# A helical minibinder against a BrnT family toxin

The binder covers a mixed surface on a bacterial BrnT family toxin: the start of the chain, a helix end with its adjoining loop, and strands where hydrophobic and acidic side chains lie together. All structures and outcomes here are computed, so every statement about binding is a prediction from a modelled interface.

Target sequence: MSLRFEWDEAKSVANLNKHGVSFDEAQTVFGDPDAITLLDDRHSDVEDRFIDIGKSASGRILVVVYTENDMRIRIISCRRATPKERRQYERRDGETTR

Starting binder, 87 residues: MESAEEELRRLLARFGEEVRRAAREAFRRIEDEEERARALARIRYRYQGRFSAELEEFRRRNPEFETAYLLFQLRKVILRALLEELR

A model of the two together, with the target as the first chain:
Amino acid sequence: MSLRFEWDEAKSVANLNKHGVSFDEAQTVFGDPDAITLLDDRHSDVEDRFIDIGKSASGRILVVVYTENDMRIRIISCRRATPKERRQYERRDGETTR
Amino acid sequence: MESAEEELRRLLARFGEEVRRAAREAFRRIEDEEERARALARIRYRYQGRFSAELEEFRRRNPEFETAYLLFQLRKVILRALLEELR
């Protein structure tokens, strides 16, 4: 039982050139037990889109935009997390005492 | 005799119900929307960690299931449970 990943190869190359992240690296985020999954707020259009914030196998924190159907993941885009998104992933405020 | 897929379905159903119950309890105590969002983030973090450990034990018994598959199933169940409480 596994996830099946798919994408347009031309889009993967374009994403690598633009953002420095390949879709091959992006798919490794799905092995991060601490990844966060959010619903893309544009989900009411044609299909639900999801956003994962997580650590890739090479150790970078990425933001991956994708759709999913029947355990088939179609990667749409990916990039490195901003400092704000990295802090969201690393969430340290749960330890605050009142 | 329960198959591995049936066991996984049962585990995921319980995970979703536990998250939904935790969110309902938090919303009973919290009315402010920003405080609710922080509570849901804390619930997601706590339960994702705990349930990931349970799924690792499941994977050890059922090695045909890949880690990424199980983790995605878990995150999807948690996300849906939290979204139901926002409606």

The binder's third helix makes most of the initial contacts, helped by its second helix and the loop between them. Every change is made in the binder, and each variant is compared with the working design, the best so far.

1. With L to R at position 71, Q to H at 73 and L to D at 79, predicted binding is much weaker. The model finds no reliable placement. The leucines had covered the target's G31, P33, L38 and F50, and the glutamine its M71. Charges on these largely nonpolar patches are a plausible cause.

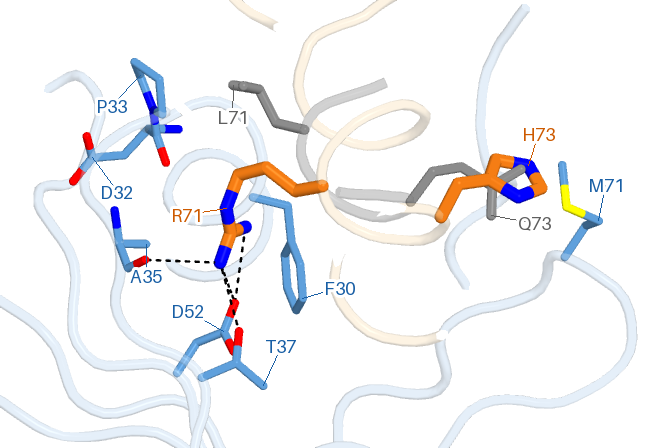
Changes at binder positions 71 (L to R) and 73 (Q to H) near target P33 and M71, with old side chains gray, new ones orange and target residues blue. Here and below, any dashes link polar atoms that lie close in one sampled model; the text follows the consensus of the predictions, so the two can differ.

2. Changing R to S at position 44, F to L at 65, L to Y at 71 and F to K at 72 is predicted to impair binding severely. No dependable complex emerges. Binder F72 had nestled among the target's L3, F30, Y66, E68, M71 and I73, which flexible lysine may fill poorly, though no change is isolated.

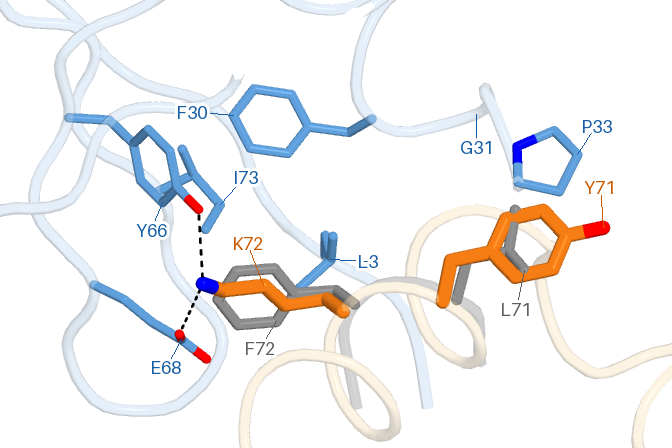
F to K at 72 and L to Y at 71, beside target F30, P33 and Y66.

3. The combination of F to G at position 51, S to V at 52 and R to K at 80 is predicted to stabilize the complex. Valine rests against the target's P33, which serine only grazed, and binder Y69 gains target L3. Positions 51 and 80 make no lasting target contact, so better nonpolar cover of the proline is a reasonable but unproven explanation. This becomes the working design.

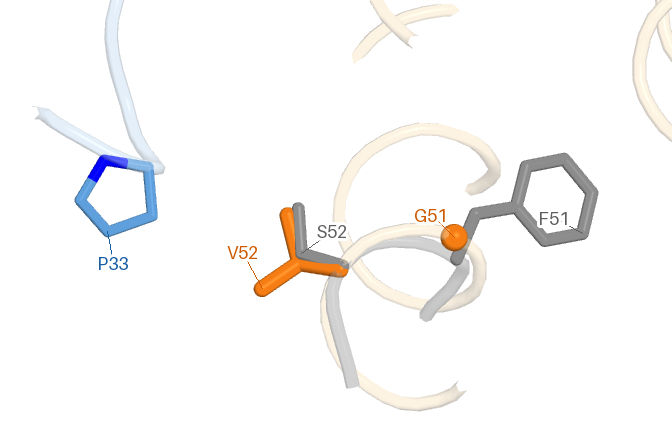
S to V at 52 and F to G at 51, with target P33.

4. The modelled interaction gets much weaker with A to N at position 68, R to M at 75, K to R at 76 and L to M at 79. Methionine 75 forfeits arginine's hydrogen bond to target T37 and salt bridge to D52, while methionine 79 loses target F50. Arginine 76 keeps the salt bridge to target E68, and asparagine 68 adds target L3, apparently without compensating.

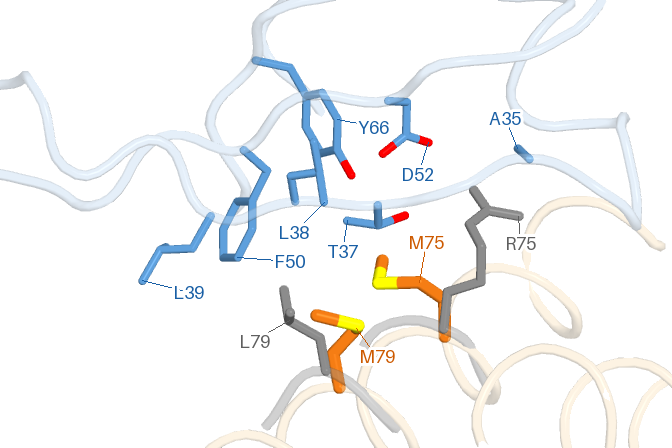
R to M at 75 and L to M at 79, near target T37, F50 and D52.

5. A variant with E to L at position 5, A to R at 41, L to I at 71 and L to A at 79 is predicted to destabilize the complex greatly. Isoleucine loses target G31, and alanine falls short of target F50. Binder R75 trades its T37 hydrogen bond for bonds to the target backbone. Thinner hydrophobic coverage may explain the decline.

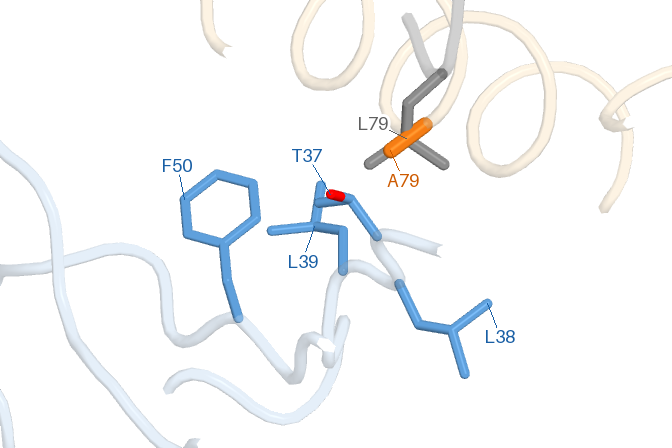
L to A at 79, facing target T37 and F50.

6. For E to D at position 5, E to F at 66, L to A at 71 and R to P at 75, predicted binding is far weaker. The binder's position is uncertain. Proline lacks arginine's polar reach toward target T37 and D52, and probably also distorts the third helix.

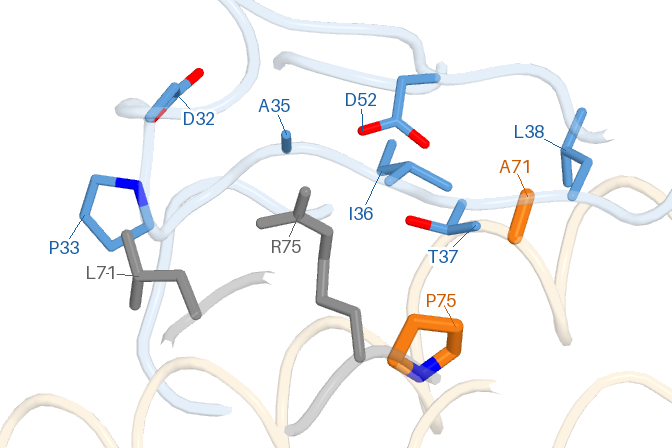
R to P at 75 and L to A at 71, near target P33, T37 and D52.

7. Introducing E to M at position 64, A to F at 68 and Y to W at 69 is predicted to impair binding heavily. Earlier contacts persist, and phenylalanine reaches beyond target F30 to F5 and G31. The contacts do not explain the outcome, although the larger rings may crowd the interface.

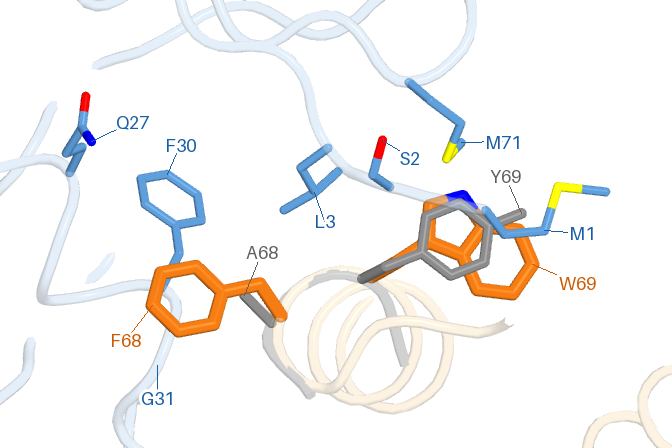
Y to W at 69 and A to F at 68, against target L3, F30 and M71.

8. With E to L at position 5, E to D at 66, Y to F at 69 and F to R at 72, the modelled interaction gets far weaker. The binder shifts, and positions 66 and 69 let go of target M1 and S2. Arginine 72 forms a salt bridge with target E68 but abandons L3, M71 and I73, suggesting that a new charge pair cannot replace the lost fit.

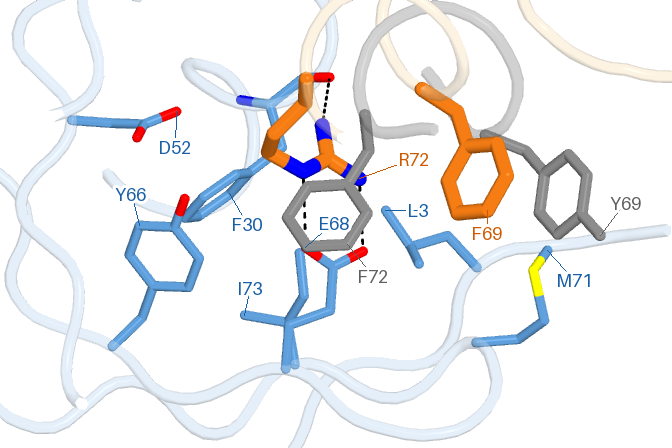
F to R at 72 and Y to F at 69, among target L3, F30 and E68.

9. Together, E to V at position 64, F to V at 65 and L to K at 83 are predicted to destabilize the complex severely. No trustworthy arrangement results. Branched valines may reshape the loop that held target M1, and lysine brings charge to where leucine met target L39.

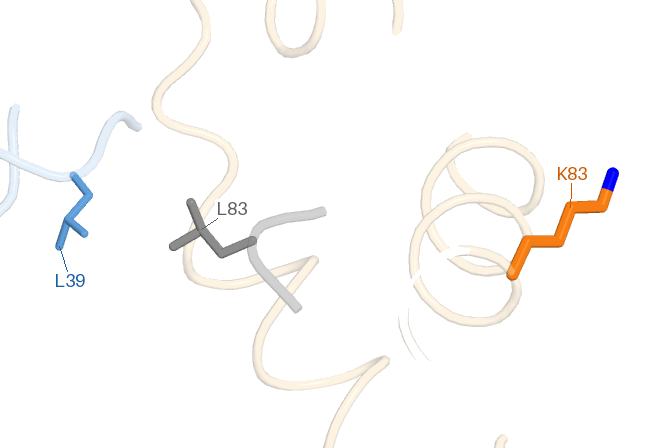
L to K at 83 beside target L39, with the variant laid onto the earlier design's pose.

10. Predicted binding is much weaker after E to I at position 5, V to M at 52, F to Y at 65 and Q to E at 73. The last three retain their target partners, P33, M1 and M71. However, binder A68 loses target F30 and binder Y69 loses target L3, perhaps because the third helix seats less well.

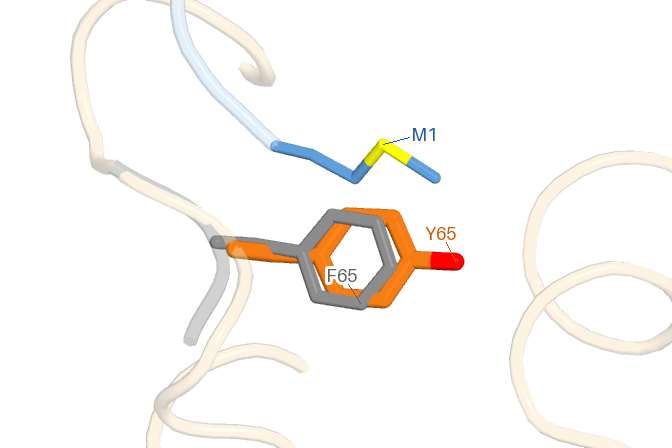
F to Y at 65, next to target M1.

11. Changing E to D at position 5, R to N at 38, A to G at 41 and L to M at 83 leaves predicted binding about the same. Methionine meets target L39 more lightly than leucine did, and the other positions only brush the target's ends, suggesting a tolerant rim. These changes are not kept.

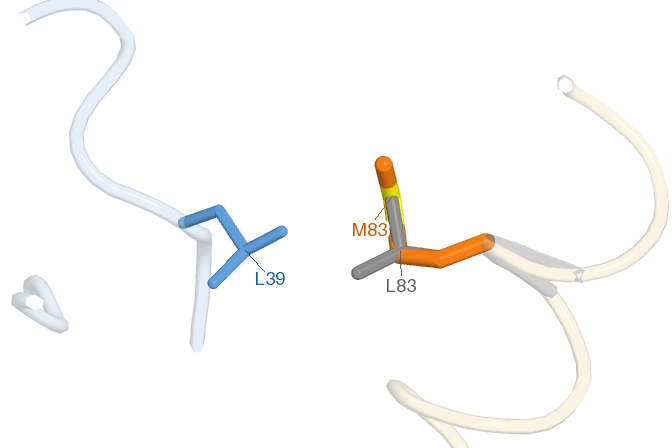
L to M at 83, next to target L39.

12. With R to K at position 42, L to Y at 71 and R to H at 75, the modelled interaction is essentially unchanged. Histidine gives up target T37 and D52 but hydrogen-bonds to the backbone of P33. Tyrosine spreads across target G31, D32 and P33, while lysine loses D93. Gains may offset losses, so the D52 salt bridge appears replaceable in this setting. The working design stands.

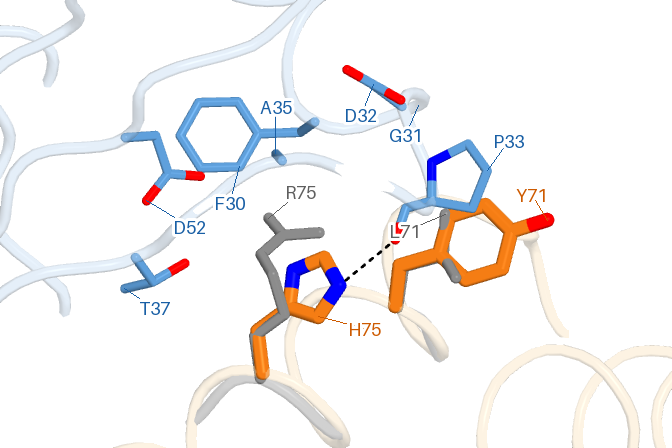
R to H at 75 and L to Y at 71, along target G31, D32, P33 and A35.

13. The set of E to Q at position 5, R to S at 44, F to M at 65 and K to E at 76 is predicted to impair binding greatly. The model cannot settle on a placement. Serine is probably too short to replace arginine against target I36, and glutamate may repel target E68, lysine's former partner.

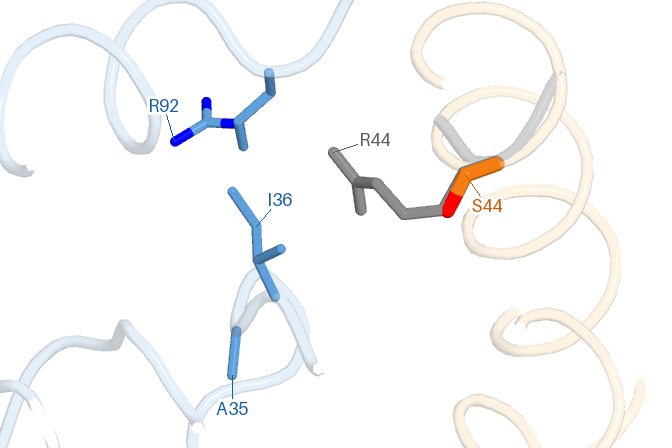
R to S at 44 near target I36, with the variant laid onto the earlier design's pose.

14. After R to K at position 42, E to D at 64, Y to N at 69 and L to F at 71, predicted binding is far weaker. Asparagine hydrogen-bonds to the backbone of target M1 but loses L3 and M71, which tyrosine covered. Position 64 loses its own backbone bond to target M1, and phenylalanine loses target G31. The new polar contact seems a poor exchange.

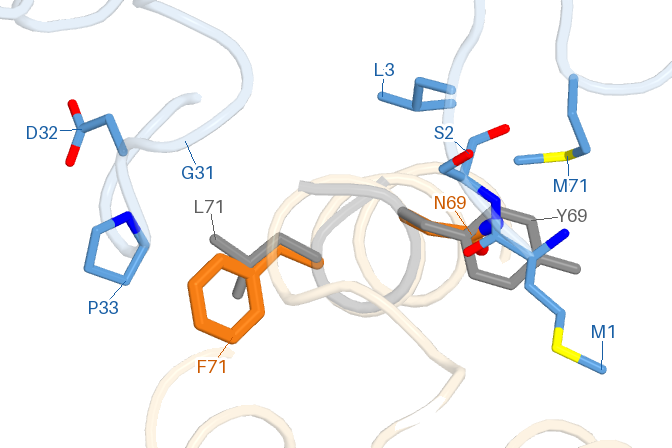
Y to N at 69 and L to F at 71, near target M1, L3, P33 and M71.

15. Combining A to Y at position 41, R to K at 42 and F to W at 65 is predicted to destabilize the complex greatly. No convincing binding mode remains. Lysine 42 was tolerated in variant 12, so suspicion falls on the added bulk near target R92 and M1.

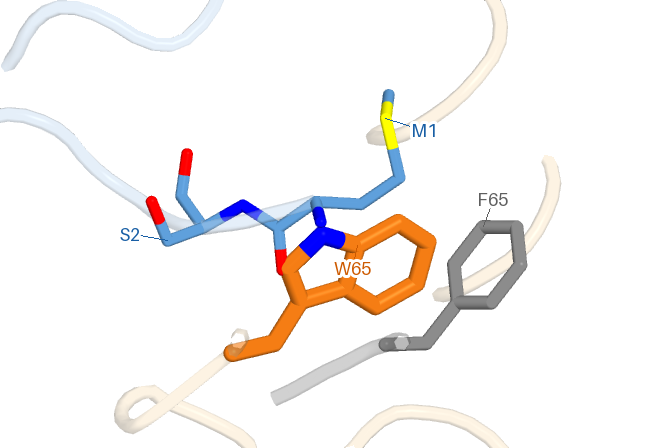
F to W at 65 beside target M1 and S2, with the variant laid onto the earlier design's pose.

16. The modelled interaction gets much weaker with E to Y at position 5, Y to N at 69 and R to N at 75. The complex is too uncertain to read new contacts. Short asparagines probably reach neither target L3 and M71 from position 69 nor target D52 from 75.

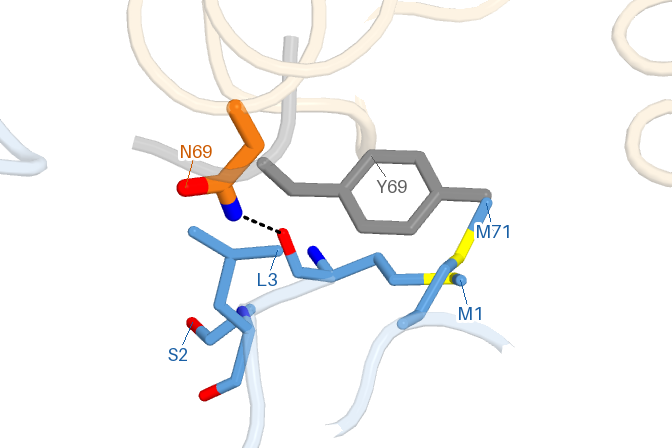
Y to N at 69, near target M1, L3 and M71.

17. Changing Y to D at position 45, G to K at 49, F to H at 72 and K to M at 76 is predicted to improve binding. Histidine keeps target L3, Y66, E68 and I73 while releasing F30 and M71; its polar ring may suit this partly acidic pocket. Methionine exchanges the E68 salt bridge for nonpolar contact with target F50. Aspartate moves from target R92 and D93 to T96, which lysine 49 also grazes, and binder R75 gains a hydrogen bond to the backbone of target D32. Credit cannot be divided, and all four changes enter the working design.

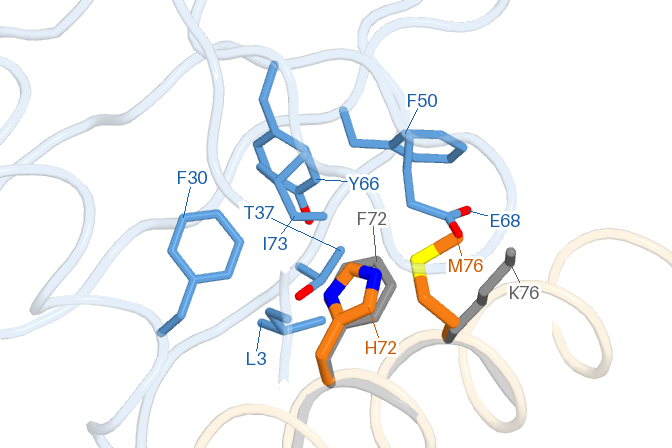
F to H at 72 and K to M at 76, among target L3, F50, Y66, E68 and I73.

18. With L to I at position 11, E to R at 17 and R to A at 21, predicted binding is practically unaltered. These first-helix positions make no sustained target contact before or after, which likely explains the indifference. The changes are not retained.

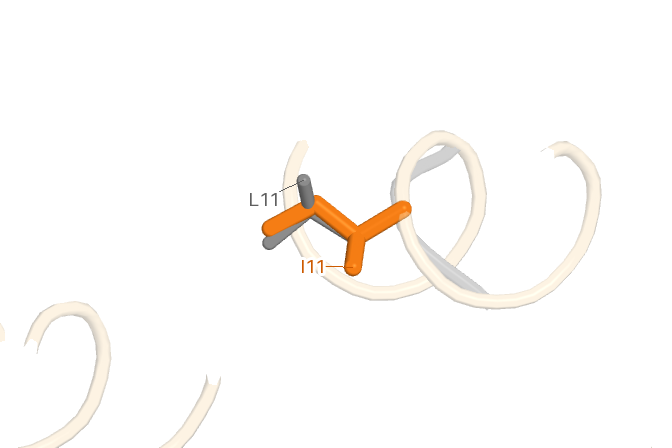
L to I at 11, with no target residue close enough to be drawn.

The best design is variant 17, which also carries the changes of variant 3. Its interface is modelled with confidence, and its predicted binding is much stronger than the starting binder's.

Final binder: MESAEEELRRLLARFGEEVRRAAREAFRRIEDEEERARALARIRDRYQKRGVAELEEFRRRNPEFETAYLLHQLRMVILKALLEELR

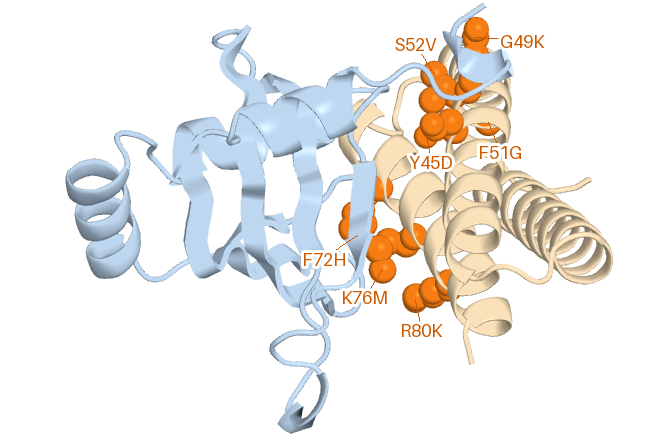
The final complex, with the target pale blue, the binder pale orange and side chains that differ from the start as orange spheres.

The predictions favor a third helix with close-fitting, mostly uncharged side chains, though grouped changes make each preference an inference. Binder position 69 suits tyrosine over target L3 and M71, and 72 suits a ring, histidine or phenylalanine, beside target Y66 and I73. Position 68 is best left small. Methionine at 76 and leucine at 79 cover target F50, while valine at 52 and leucine or tyrosine at 71 cover target P33.

The favored polar contacts come from binder R75 to target D32, T37 and D52, from binder Q48 to the backbone of target P33 and A35, and from the binder's loop backbone at 64 and 66 to target M1. Binder F65 and R44 are worth keeping against target M1 and I36. The predictions argue against charges at 72 and 79, an acid at 76 facing target E68, proline in the third helix, extra bulk at 65 and 68, and short side chains at 69 and 79.